Side-chain changes in a minibinder against a Malassezia Cx9C protein

The target is the mitochondrial Cx9C motif-containing protein 4 from Malassezia.

Target sequence: MAVDPANPCQPHACDIQACIQRNQFQQERCEHLVKKLYACCAAFYEKHGRDTECVSCPKPEAVDRKRAAWGDSH

Starting binder sequence: SEKEVKKLIERRSKILEKDAKHLLKPLKGKISKKTEKEVKKYVKETIKEIKKMPGLTEKQVKARFDGAFIQVLEILN

A model of the two together, with the target as the first chain:
Amino acid sequence: MAVDPANPCQPHACDIQACIQRNQFQQERCEHLVKKLYACCAAFYEKHGRDTECVSCPKPEAVDRKRAAWGDSH
Amino acid sequence: SEKEVKKLIERRSKILEKDAKHLLKPLKGKISKKTEKEVKKYVKETIKEIKKMPGLTEKQVKARFDGAFIQVLEILN
């Protein structure tokens, strides 16, 4: 598909790994960045279709599950 | 170049393996053995898949390894 070579959310995924490495693999210190990635991925799937591959994103179902979990904790 | 891409794949594969081990270490005893095996299997298989892909650019390799790390986090959480 046309967007396979480009991944607009890749910088967010990169930032998460760097944050986790920098913080002794304490994932909770980097949760804000994970939320940014998942928001980016949700927008990608909404724009391009849920059947479109986004290489640096979780599958659409995983994105939905996590964002619902975060939203339910208002 | 193709040689630079191959070197990048090797370097990122080692990083993914090391980072997955670091993620698993504090979770030992807190996650199931099945989940631990699933992470290890995923890392091994995804590295094999990336190495089989023809014509990847450096940007594409980085994106795929960044995504692989995210998938490891998904399996763990």

All structures and changes in binding described here are predicted, not measured.

The first mutant carries K62N, in the binder's third helix, where the lysine only grazes target Q10. If tested, it should come out level with the reference, the best design so far, which is at present the starting binder. Asparagine also just reaches Q10, suggesting that little depends on this side chain. The change is not kept.

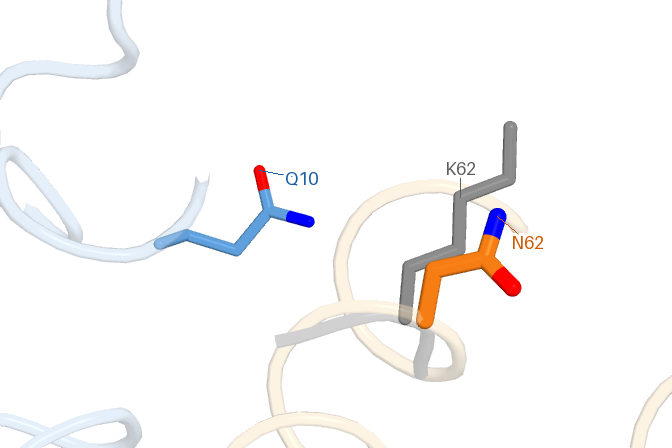
K62N beside target Q10, with the old side chain in gray, the new one in orange and target residues in blue. In every panel, a dashed line is a polar contact in that particular model; only those that persist from model to model count as bonds in the text.

Q60D+R64E+I70V+N77D alters the third helix and the tail. Q60 has no steady contact, R64 forms a salt bridge with target E53, I70 packs against target A13, I16, L37 and P58, and N77 hydrogen-bonds to target Q27. Versus the reference, the mutant is predicted to bind worse. D77 pairs with target K66, but the E53 bridge is gone and the shorter valine misses I16. Either loss could contribute.

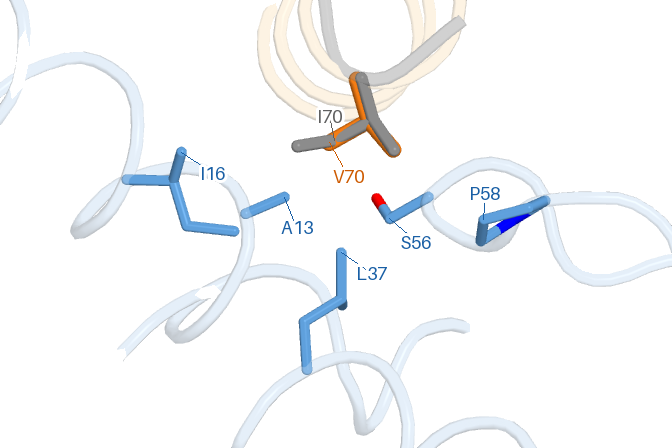
I70V with target A13, I16, L37, S56 and P58.

R12I+I15L+I70V+L73A combines that valine with changes at two first-helix residues that skim target Q17, and at L73, which rests on target I20 and Q27. Predicted binding is greatly diminished, and no reliable pose emerges. Shrinking two neighboring hydrophobic side chains may leave the interface underfilled.

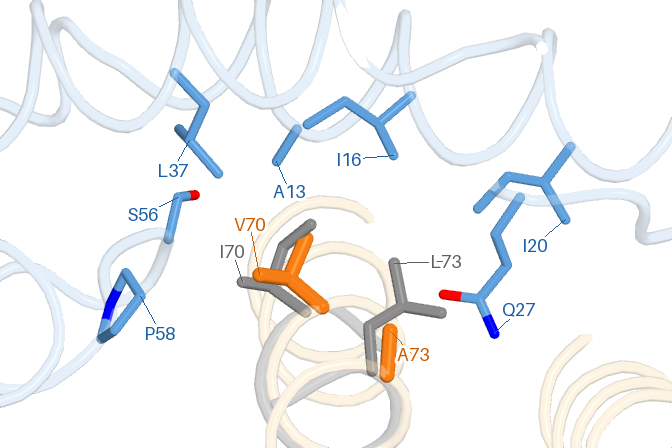
I70V and L73A with target A13, I16, I20, Q27, L37 and P58.

In G67S+F69Q+L73N+E74F, the glycine lies close to target V55 and S56, F69 and L73 share target I20, and E74 bonds to target Y38 and K66. Together the changes give a severely compromised computed affinity, with no trustworthy pose. Placing polar amides against I20 is a plausible cause, though untested separately.

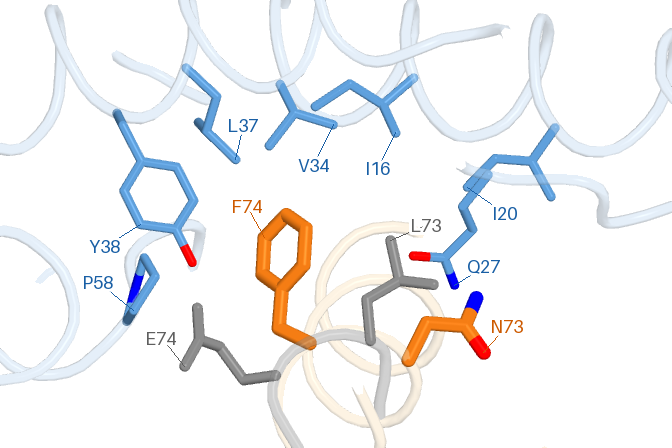
E74F and L73N with target I16, I20, Q27, L37, Y38 and P58.

K62L returns to the lysine at the margin of target Q10. This mutant should finish about even with the reference. Leucine makes the same faint contact, and a new hydrogen bond from binder R12 to target Q17 brings no evident benefit. Position 62 seems indifferent to polarity, and lysine stays.

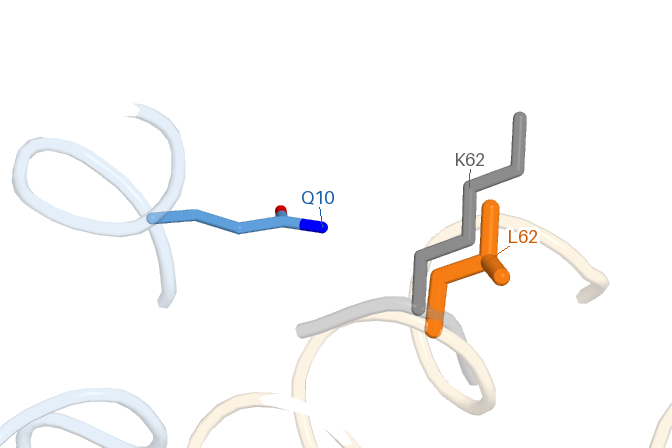
K62L beside target Q10.

D66L replaces a third-helix aspartate that hydrogen-bonds to target Q10 and lies against target C14. The mutant is predicted to bind better than the reference. Leucine spreads across target Q10, A13, C14 and Q17, while hydrogen bonds to Q10 and, elsewhere, to target Q17, S56 and Y38 disappear. Covering this patch with a nonpolar group probably outweighs those bonds, since a partly buried carboxylate is costly to strip of water. D66L becomes the reference.

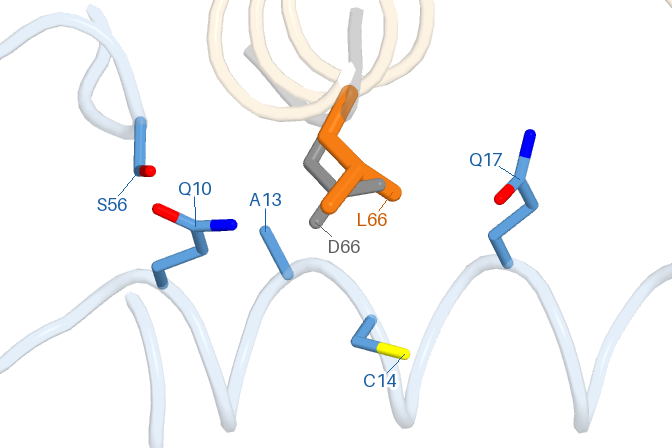
D66L with target Q10, A13, C14, Q17 and S56.

Q60S+R64F+L66A+I70V changes that leucine along with the uninvolved Q60, the R64 bridge to target E53 and the I70 packing around target I16. Modelled binding is diminished. F64 and A66 hardly reach the target, and V70 again misses I16. The hydrogen bonds to target Q17, S56 and Y38 return, but apparently cannot offset the lost packing and charge pairing.

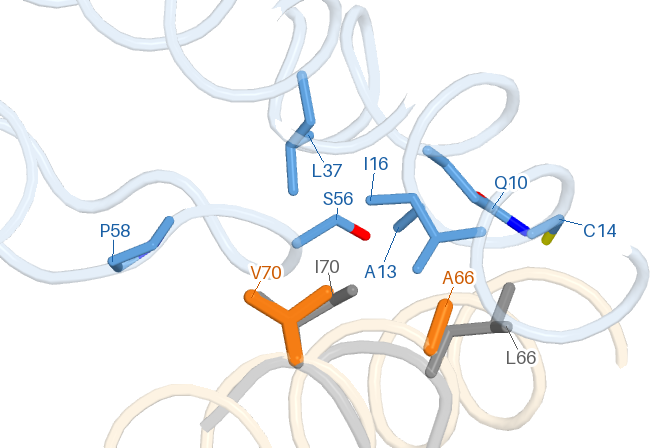
I70V and L66A with target Q10, A13, C14, I16, L37 and P58.

In D19G+G67I+E74R+L76M, the first-helix aspartate bonds to target Q21 and touches target F25, and E74 now pairs with target R65. G67 and L76 make only glancing contacts. The expected affinity is badly compromised, and the model finds no dependable pose. Glycine may destabilize the first helix, or isoleucine may crowd position 67.

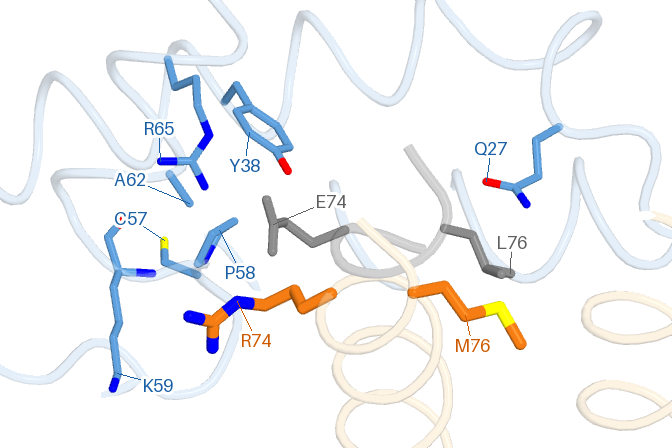
E74R and L76M with target Q27, Y38, P58, A62 and R65.

E74R alone reverses the charge of the glutamate that pairs with target R65 and packs against target P58 and A62. It should come out level with the reference. Arginine loses the bridge and only brushes target Y38, P58 and A62. These contacts therefore seem dispensable, and E74R by itself does not explain the preceding loss. Glutamate is retained.

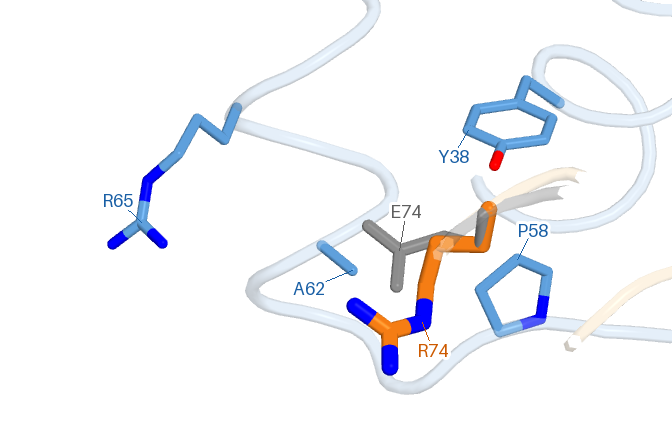
E74R with target Y38, P58, A62 and R65.

K59E reverses a charge early in the third helix, where the lysine has no lasting target contact. Versus the reference, it is predicted to bind about equally well. Glutamate finds no partner either, so the sign of the charge appears unimportant. The change is dropped.

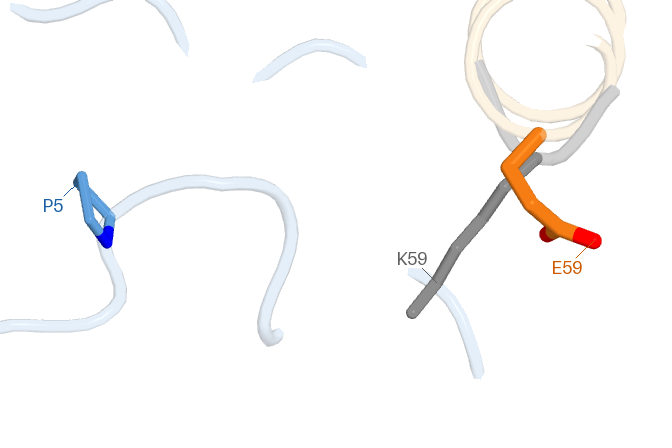
K59E near target P5.

K52Q+Q60K+L66D+I70V alters two residues without steady contacts, together with L66 over target C14 and Q17 and I70 against target I16. Computed binding is diminished. D66 regains its bond to target Q10 but no longer packs on Q17, and V70 falls short of I16. Undoing D66L likely accounts for at least part of the loss.

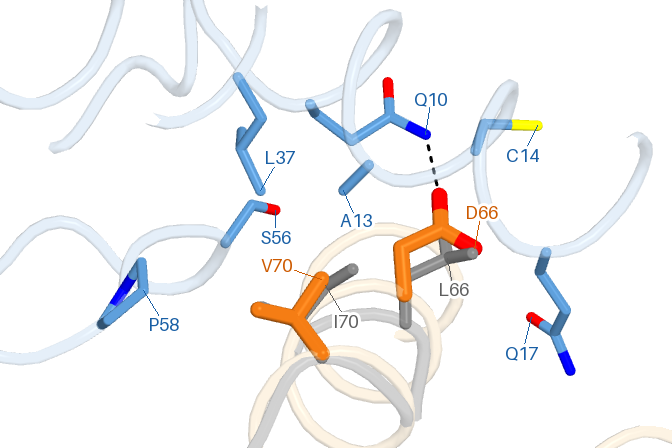
I70V and L66D with target Q10, A13, C14, Q17, L37 and P58.

L76T replaces a leucine at the end of the third helix that scarcely meets target Q27. The predicted affinity is conserved. Threonine hydrogen-bonds to Q27, but a bond at the rim may merely replace one to water. The reference is unchanged.

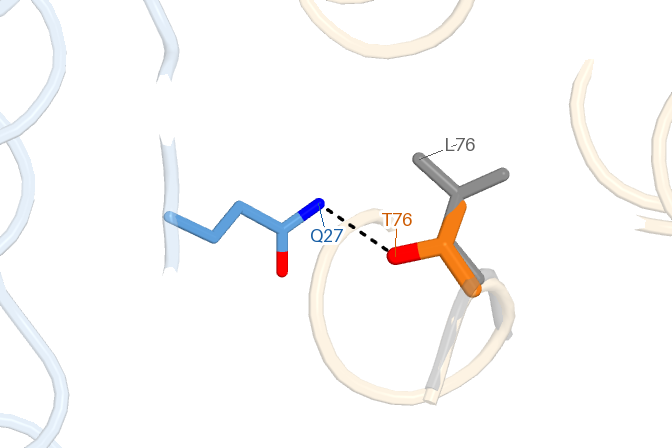
L76T beside target Q27.

D19N+A63L+R64V+E74K changes the residues bonded to target Q21, E53 and R65, plus an alanine close to target Q10 and V55. It should fall far behind the reference, and it yields no credible pose. Since position 74 tolerates arginine, crowding by L63 or altered polar contacts at 19 and 64 are likelier causes.

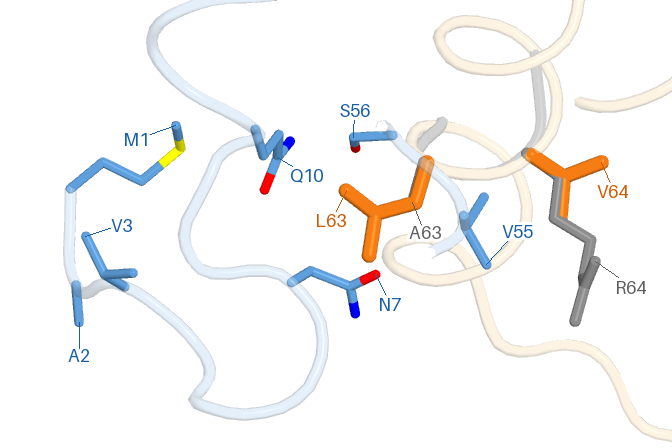
R64V and A63L with target M1, N7, Q10, V55 and S56.

F69L exchanges the ring lying on target Q17 and I20 for a branched chain. The mutant is predicted to bind about as well as the reference. Leucine keeps those contacts, while binder L23 takes over from L73 against I20. Hydrophobic bulk seems sufficient without aromaticity, although phenylalanine is carried forward.

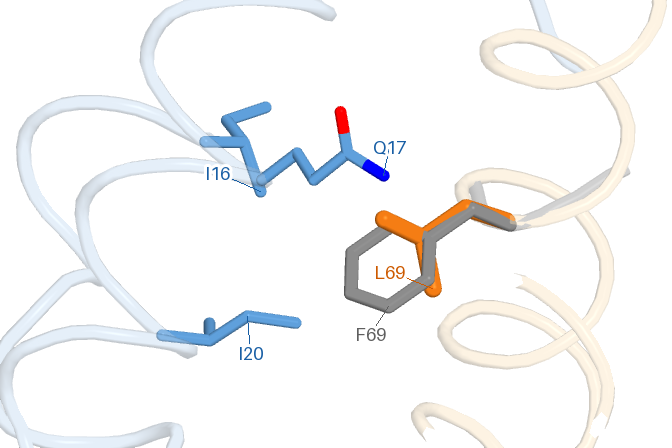
F69L with target I16, Q17 and I20.

In R12M+Q60F+L66R+L73A, R12 skims target Q17, Q60 is free, and the leucines cover target A13, C14 and I20. Modelled binding is sharply diminished. F60 reaches target V55 and R66 hydrogen-bonds to Q17, but R66 leaves A13, A73 leaves I20, and the bridge from binder R64 to target E53 breaks. The new contacts appear to be poor substitutes for the leucines' packing.

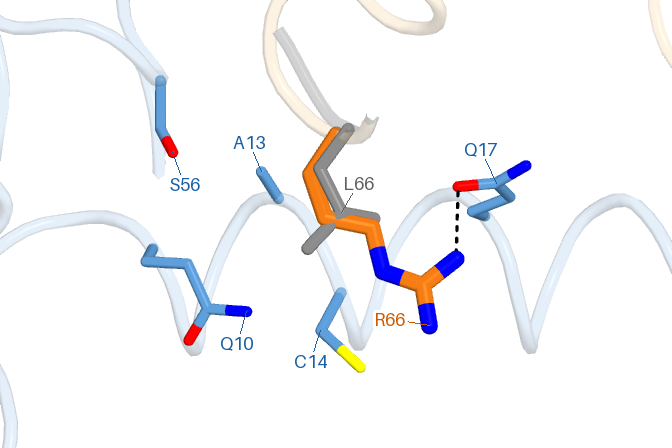
L66R with target Q10, A13, C14, Q17 and S56.

D19W+H22M+A63Y+E74I changes two residues lying on target F25, the alanine near target Q10 and the glutamate paired with target R65. The expected affinity is heavily compromised. All the new side chains touch the target, but the bonds to target Q21 and R65 vanish, binder R64 leaves target V55, and binder I70 leaves target P58. The large rings may push the third helix out of its seat.

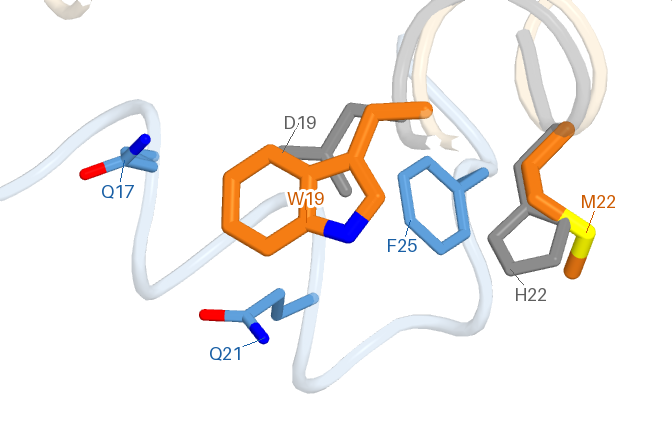
D19W and H22M with target Q17, Q21 and F25.

K21E+H22N+P26V+K59N changes three first-helix residues and one in the third helix. Of these, only H22 has a steady contact, with target F25. The mutant should come out ahead of the reference. N22 stays on F25, V26 grazes target Q24 and F25, E21 remains free, and N59 hydrogen-bonds to target Q10. Binder D19 regains target Q17, and binder E74 regains target Y38 and K66. The N59 bond may help, as may removing a helical proline, but no change is isolated. All four enter the new reference.

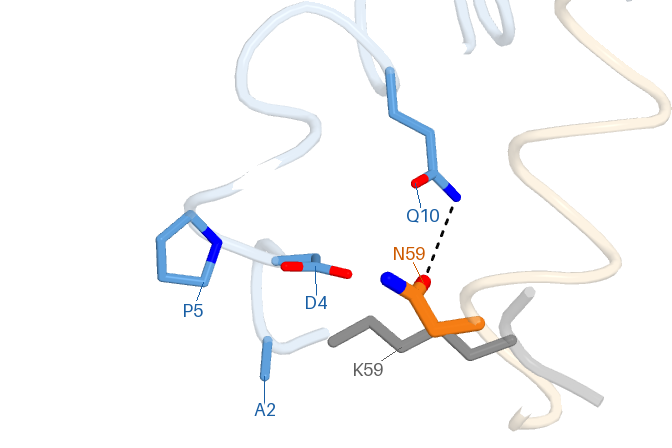
K59N with target A2, D4, P5 and Q10.

E74D shortens a glutamate now touching target Y38, P58, A62, R65 and K66. Versus the reference, it is predicted to bind about equally well. Aspartate keeps only the R65 bridge, again suggesting that this position's many contacts contribute little net energy. The change is not adopted.

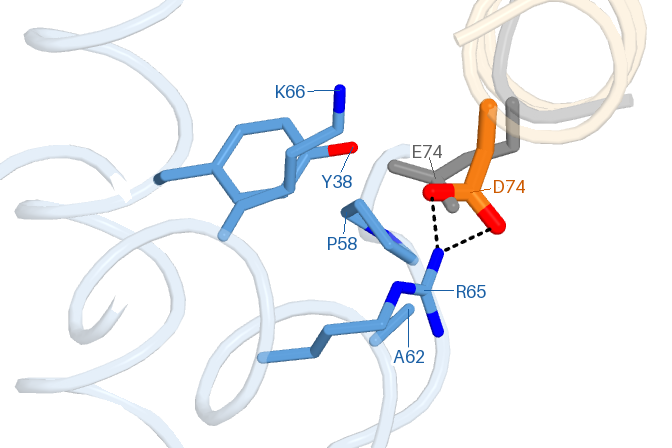
E74D with target Y38, P58, A62, R65 and K66.

D19S+R64K+I70K+E74K alters the residues bonded to target Q17, Q21, E53 and R65, and the isoleucine set among target A13, I16, L37 and P58. Predicted binding is greatly diminished, with no convincing pose. Forcing a lysine charge into that nonpolar site is the most obvious suspect, though the other changes may share responsibility.

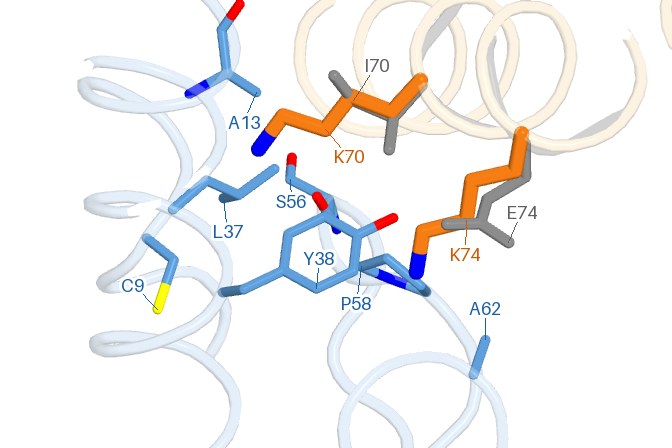
I70K and E74K, laid onto the earlier design's pose, with target A13, L37, Y38, P58 and A62.

The best design overall is K21E+H22N+P26V+K59N+D66L. It has a confidently modelled interface and is predicted to bind far better than the starting binder.

Final binder sequence: SEKEVKKLIERRSKILEKDAENLLKVLKGKISKKTEKEVKKYVKETIKEIKKMPGLTENQVKARFLGAFIQVLEILN

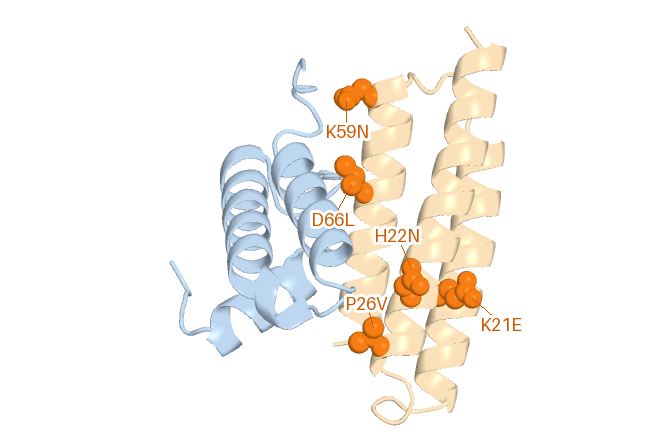
The final complex, with the target in pale blue, the binder in pale orange and side chains that differ from the start as orange spheres.

For this target, the predictions favor a hydrophobic face on the binder's third helix. The clearest preference is leucine over aspartate at 66, covering target Q10, A13, C14 and Q17. Position 69 accepts phenylalanine or leucine against target I20. Isoleucine at 70 reaches target I16 where valine does not, and leucine at 73 covers target I20 and Q27. Mutants with smaller or polar residues at 70 or 73 all fare worse, although always in combination with other changes.

Around this face, the predictions favor keeping binder D19 against target Q17 and Q21, R64 against target E53, and small residues at 63 and 67, again on evidence from combined changes. E21, N22, V26 and N59 are supported as a set. Positions 62, 74 and 76 tolerate the single changes tried. The main things to avoid are hollowing out the hydrophobic face, placing charge within it, and giving up its packing for an extra hydrogen bond.